# Review of nanobody designs against a hydroxyacyl-ACP dehydratase-related enzyme

The target is a gammaproteobacterial enzyme related to the 3-hydroxymyristoyl/3-hydroxydecanoyl-(acyl carrier protein) dehydratases.

Target sequence, possibly a single domain: MQTQLPDFISFSEGLSDKEKPLLCGRFKLAADCIYLQGHFPSTPILPGVAQMDWVIQLAGQHWSTPTSIQRIEVLKFNDMILPGATVDLLIERKRDDCITFKYSDGDKALSSGRLVFN

Starting nanobody, 123 residues: QVQLQESGGGLVQPGGSLRLSCAASGDTFNIFSVGWYRQAPGHQRELVAVKEGDLSPYYTESVKGRFTISRDNARKMVYLQMNSLKPEDTAVYYCNAEGFDRVGGGLRPGAYWGQGTQVTVSS

The two are predicted to dock like this:
């Protein structure tokens, strides 16, 4: 099931410092985001599953990666993503079957991880 | 197909304590977040506490210092210790878990909720 992407203030595709495909986005988490209001009563925190669903969806749209994964590696949650937060999202294609992501607020890490596709 | 079941709710006097438990079962490949939410009559469901990975738990302001979330990975249990209970803590408490679940031929992110357990703080 496709999830609604955030409203990006800016979004670009380019290359990382190691010359790997990179997606860079910045968004402000809207209070009416579907994940905050979904089938269950709304929550004030962006769920981890929504964070990863957005990464998977964006990678699929730009690099045609699969919508299902083999495994997750190096998953970290450093802080919560709350409504009204302005967040940077970086997604890097480390290999054909592997992407990494990082959500951050300036220098403050919010979450990060590595997804391996089948 | 993660299933969550809460227990430990009940009636307690102001200033009392309760310990809520949440048992997780089913096919889980990696549960990375567990939490507790509550809903009082006429209100929206609100976050109480969440534990993500090895991070220090997050608590909503009204319960800081009184509530403690903990997790026992070996037993697949999540707990909420509630001390110094107040009438405004009266609500149905829901366990929440986020992780990956097998869907078809691969793993997909998913979120799971229990059915809730009633906590009533009244003299």
């Amino acid at each position: 099931m496709q999830t609604q992407l955030p409203d990006f203030i800016s979004f670009s595709e380019g290359l990382s410092d190691k010359e790997k495909p990179l997606l860079c986005g910045r968004f402000k988490l809207a209070a009416d985001c579907i994940y905050l209001q979904g089938h269950f009563p709304s929550t004030p925190i962006l769920p981890g599953v929504a964070q990863m669903d957005w990464v998977i969806q964006l990678a699929g749209q730009h690099w045609s990666t699969p919508t299902s994964i083999q495994r997750i590696e190096v998953l970290k949650f450093n802080d919560m993503i709350l409504p009204g937060a302005t967040v940077d999202l970086l997604i890097e294609r480390k290999r054909d079957d592997c992407i990494t992501f990082k959500y951050s607020d300036g220098d403050k890490a919010l979450s990060s991880g590595r997804l391996v596709f089948n | 197909q993660v299933q969550l079941q809460e227990s430990g709710g009940g009636l307690v006097q102001p200033g009392g304590s309760l310990r809520l438990s949440c048992a997780a079962s089913g096919d889980t490949f990696n549960i990375f977040s567990v939490g507790w939410y509550r809903q009082a009559p006429g209100h929206q469901r609100e976050l109480v506490a969440v534990k993500e990975g090895d991070l220090s738990p997050y608590y909503t302001e009204s319960v800081k210092g009184r509530f403690t979330i903990s997790r026992d990975n070996a037993r697949k249990m999540v707990y909420l210790q509630m001390n110094s209970l107040k009438p405004e803590d009266t609500a149905v408490y829901y366990c929440n878990a986020e992780g990956f679940d097998r869907v078809g031929g691969g793993l997909r992110p998913g979120a799971y909720w229990g059915q809730g357990t009633q906590v009533t703080v009244s003299s």

The site is largely nonpolar. It includes the target's helical Gly48, Val49, Met52 and Ile56, strand residues Ile69, Ile72 and Phe77, and the loop from Phe40 to Pro47. The nanobody covers it with its CDRs and part of its framework.

All structures and outcomes here are predictions, with no input from binding measurements. Numbering is sequential along each chain and follows no antibody scheme. Each design mutates the baseline, the best nanobody so far.

Design 1. Val50→Ile/Leu55→Pro, in CDR2, is predicted to be beneficial and becomes the baseline. The longer Ile50 keeps target Met80 and also reaches Ile45, while Pro55 stays on target Asn78 and trades Phe77 for Asp79. Binder Glu52 gains a hydrogen bond to the backbone of target Gly48. Fuller nonpolar packing may help, but neither mutation is tested alone.

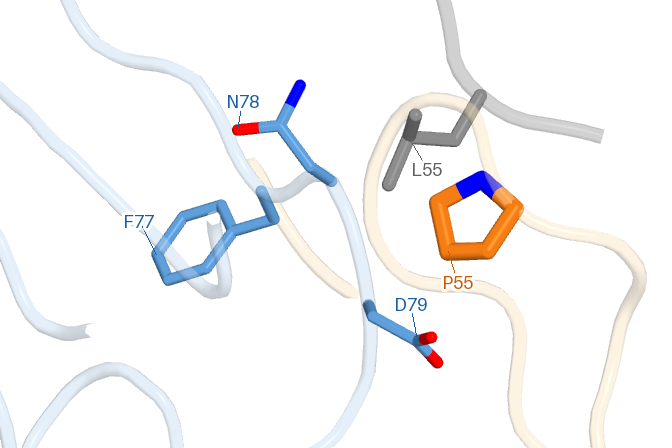
Leu55→Pro, with the old side chain gray, the new one orange, and target Phe77, Asn78 and Asp79 blue. Each close-up shows one of several predicted models, with close polar atoms joined by dashes; the text goes by what most predictions agree on, which may be fewer bonds.

Design 2. Arg108→Trp, in CDR3, comes out far behind in the prediction. Arginine lies against target Ser68, whereas tryptophan only grazes Thr67. Binder Phe100 and Pro109 lose target Ile69 and Ile56, respectively. Despite new contacts elsewhere, the bulky ring seems to unsettle the loop's packing.

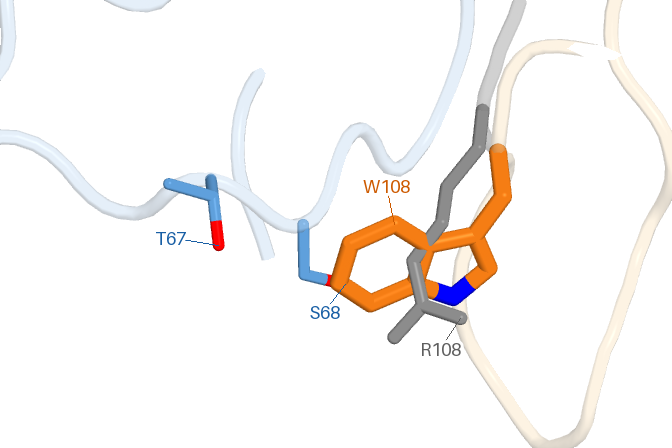
Arg108→Trp beside target Thr67 and Ser68.

Design 3. With Glu98→Val in CDR3, the nanobody is expected to be a much weaker binder. Glutamate hydrogen-bonds to the backbone of target Gly48 and rests against Val49. Valine cannot make that bond, which may be why no reliable bound arrangement emerges.

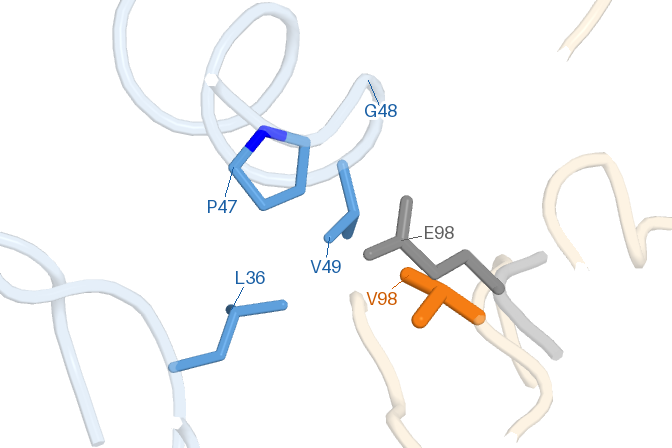
Glu98→Val with target Leu36, Pro47, Gly48 and Val49.

Design 4. Ala111→Val, in CDR3, comes out far ahead in the prediction and joins the baseline. Alanine has no lasting contact, but valine reaches target Met1, Phe40 and Val49. Binder framework residues Tyr37 and Trp113 also gain contact with target Phe40. The added methyl groups probably fill a hydrophobic gap where CDR3 and framework meet the target.

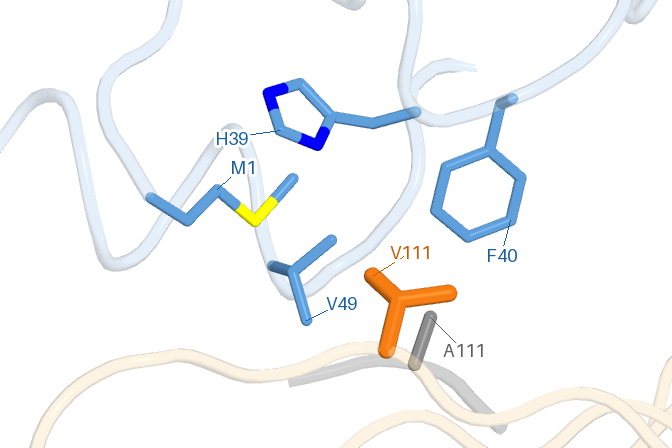
Ala111→Val among target Met1, His39, Phe40 and Val49.

Design 5. The CDR3 pair Arg108→Ser/Pro109→Ala is predicted to be strongly deleterious. Serine gives up target Ser68. Proline spans Val49, Met52, Asp53 and Ile56 on the target helix, of which alanine keeps only Val49. Reduced helix coverage is a likely cause, though either mutation could contribute.

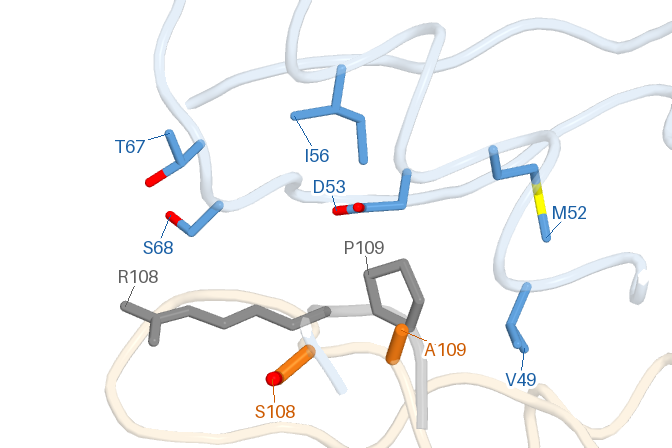
Arg108→Ser/Pro109→Ala with target Val49, Met52, Asp53, Ile56, Thr67 and Ser68.

Design 6. Gly110→Ala, in CDR3, is predicted to be neutral and is not kept. Glycine only brushes target Val49, and alanine does little more against Met1 and Val49, while binder Pro109 loses its Val49 contact. The methyl group appears to fit without adding useful packing.

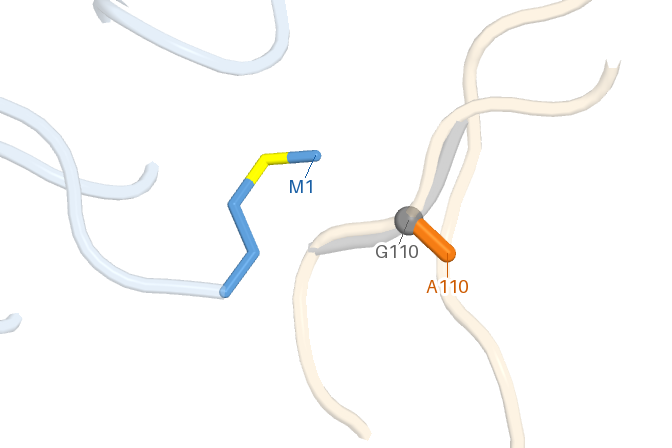
Gly110→Ala near target Met1.

Design 7. Pro109→Asp falls far behind in the prediction. The proline ring lies along the target helix, whereas the mutant cannot be placed with confidence. Aspartate would bring a negative charge among nonpolar side chains and close to target Asp53, and may also loosen CDR3.

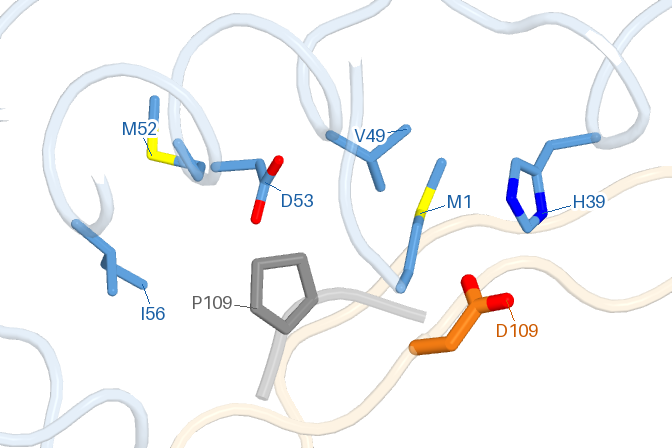
Pro109→Asp laid onto the earlier design's pose, with target Val49, Met52, Asp53 and Ile56.

Design 8. Phe100→Trp, in CDR3, comes out level in the prediction, so phenylalanine stays. Tryptophan retains target Met52, Ile69 and Ile72 and adds Ile56 and Leu115. This patch apparently accepts either aromatic ring, but the contacts do not explain why the extra reach brings no gain.

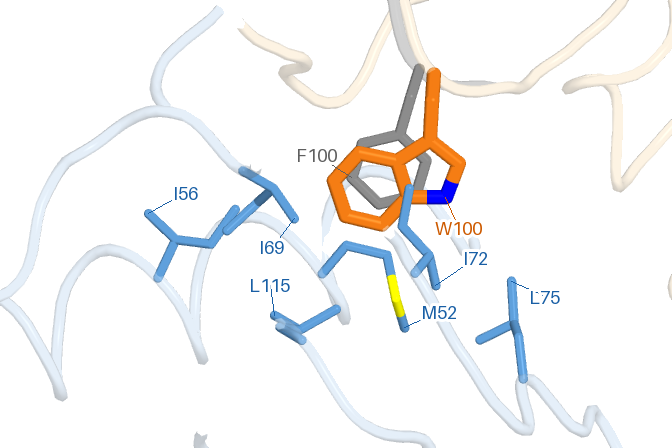
Phe100→Trp with target Met52, Ile56, Ile69, Ile72 and Leu115.

Design 9. Glu52→Ile/Gly106→Ile, spanning CDR2 and CDR3, is expected to give a weaker binder. Ile52 keeps target Phe77 and adds Met80, but forfeits the hydrogen bond to Gly48. Ile106 settles against target Ser68, which glycine only skims. Meanwhile, binder Arg108 loses that serine, and Pro109 loses target Met52 and Asp53. Disturbed CDR3 packing may be responsible, though the mutations' effects cannot be separated.

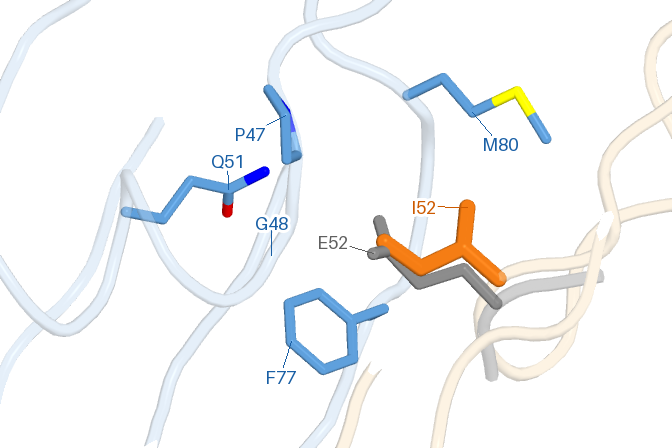
Glu52→Ile with target Pro47, Gly48, Gln51, Phe77 and Met80.

Design 10. Phe32→Ile, in CDR1, is predicted to be highly deleterious. Isoleucine still meets target Met52, Leu75 and Phe77, but lacks the ring's contact with Gly48 and Val49. Binder Glu98 also loses its hydrogen bonds to the backbone of those same residues, suggesting that the ring both fills space and supports the neighbouring polar anchor.

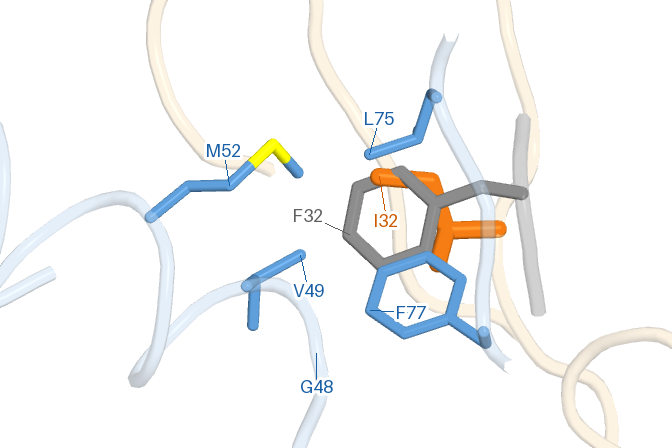
Phe32→Ile among target Gly48, Val49, Met52, Leu75 and Phe77.

Design 11. The prediction puts Glu52→Ile/Glu98→Leu far behind the baseline. Both glutamates hydrogen-bond to the target backbone, which their replacements' side chains cannot do, and no dependable complex is obtained. Design 3 suggests that losing binder Glu98 could be enough to explain this.

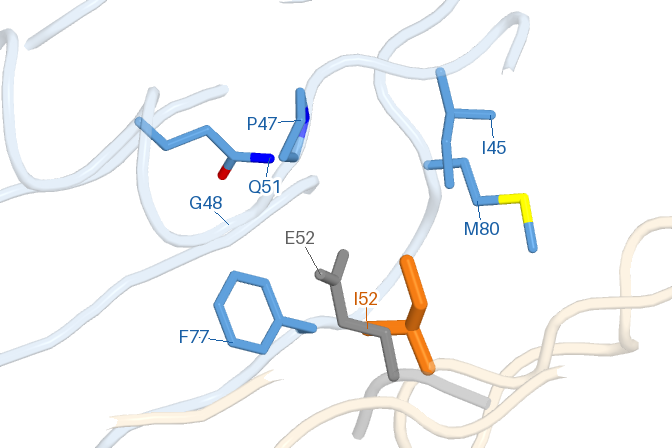
Glu52→Ile with target Ile45, Pro47, Gly48, Phe77 and Met80.

Design 12. Arg108→His is neutral in the prediction, and the baseline keeps arginine. Histidine preserves the contact with target Ser68, although binder Phe100 loses target Ile69. Taken with design 2, this suggests that fit against the serine matters more than a full positive charge.

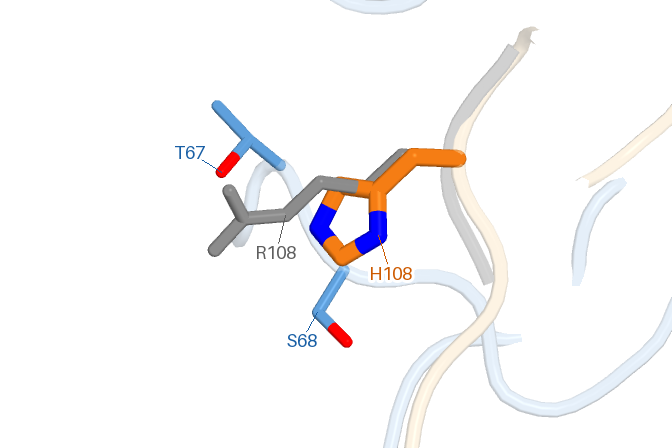
Arg108→His beside target Thr67 and Ser68.

Design 13. A much weaker binder is expected from Phe32→Ser/Glu98→Phe. Both original residues engage target Gly48 and Val49, and the mutant has no trustworthy placement. Removing the CDR1 ring and the CDR3 carboxylate together probably strips the centre of the interface, in line with designs 3 and 10.

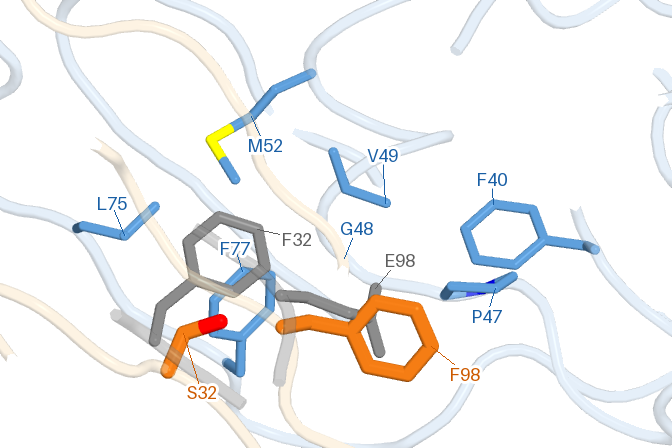
Phe32→Ser/Glu98→Phe with target Phe40, Gly48, Val49, Met52, Leu75 and Phe77.

Design 14. Pro55→Lys/Gly106→Tyr is predicted to be strongly deleterious. Lysine meets target Phe77 in place of Asn78 and Asp79, and tyrosine leans on target Ser68. Binder Ile50 loses target Ile45, and binder Glu52 loses its bond to target Gly48. CDR2 may be shifting, but the loss of a flexible glycine in CDR3 could also matter.

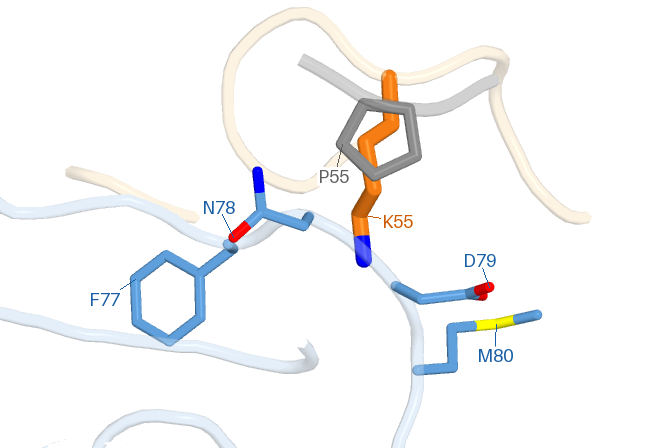
Pro55→Lys with target Phe77, Asn78, Asp79 and Met80.

Design 15. Glu52→Tyr/Leu107→Glu comes out behind in the prediction. Tyrosine keeps the bond to target Gly48 and the contact with Phe77, and adds Met80. In CDR3, Glu107 preserves the main-chain hydrogen bond with target Ile69 but loses leucine's packing against it. That loss may outweigh any CDR2 gain, though binder Arg108 and Trp113 also shed contacts.

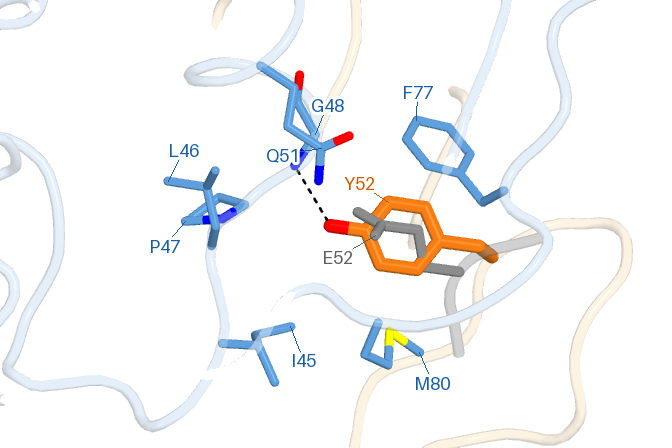
Glu52→Tyr with target Pro47, Gly48, Gln51, Phe77 and Met80.

Design 16. Gly106→Leu/Pro109→Ser is expected to bind far more weakly. No convincing bound model results, so the new contacts are unknown. A small polar serine is unlikely to cover the target helix as proline does, consistent with designs 5 and 7, but the leucine may share the cost.

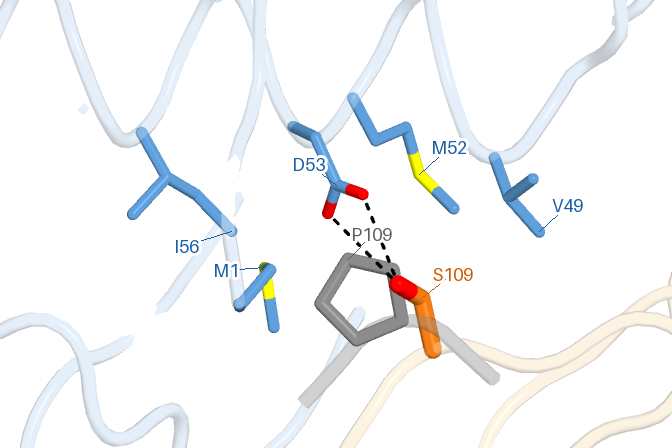
Pro109→Ser with target Met1, Val49, Met52, Asp53 and Ile56.

Design 17. Glu52→Met/Pro55→Leu is predicted to be beneficial and becomes the baseline. The binder's new methionine gives up the bond to target Gly48, keeps Phe77 and adds Pro47. Leu55, the starting residue restored, holds target Asn78 and Asp79 and extends to Phe77 and Met80. Broader nonpolar packing plausibly outweighs the lost bond, although neither mutation can be credited alone.

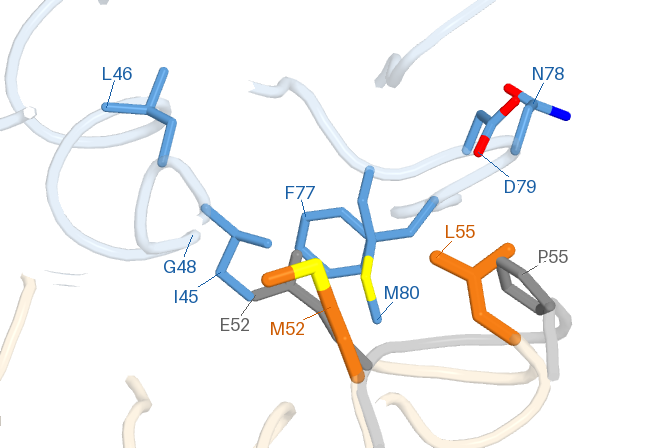
Glu52→Met/Pro55→Leu with target Gly48, Phe77, Asn78, Asp79 and Met80.

Design 17 is the best overall and comes out far ahead of the starting nanobody in the prediction, with a confidently modelled interface. Its net mutations are Val50→Ile/Glu52→Met/Ala111→Val.

Final sequence: QVQLQESGGGLVQPGGSLRLSCAASGDTFNIFSVGWYRQAPGHQRELVAIKMGDLSPYYTESVKGRFTISRDNARKMVYLQMNSLKPEDTAVYYCNAEGFDRVGGGLRPGVYWGQGTQVTVSS

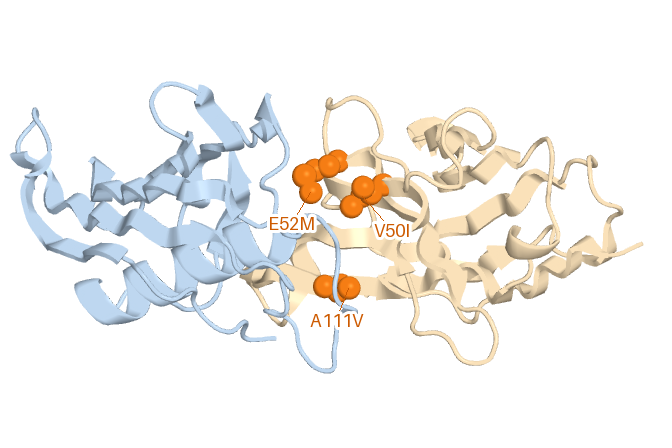
The final complex, with the target pale blue, the binder pale orange, and side chains that differ from the start as orange spheres.

The predictions favor a binder with a polar anchor surrounded by hydrophobic packing. Binder Glu98 supplies the anchor by bonding to the backbone of target Gly48 and Val49, with the aromatic Phe32 alongside and Pro109 covering the helix. Valine at binder position 111, against target Met1, Phe40 and Val49, is the only gain traced to a single mutation. Position 100 accepts phenylalanine or tryptophan, and 108 accepts arginine or histidine.

Paired mutations give more tentative support to nonpolar side chains at binder Ile50, Met52 and Leu55, facing target Ile45, Pro47 and Phe77 through Met80, and to binder Leu107 against target Ile69. In the binder, the predictions argue against nonpolar replacements at 98, smaller side chains at 32, small or charged substitutes for Pro109, and tryptophan at 108. Bulky residues at 106 also warrant caution: every design carrying one falls behind, though always with a second mutation present.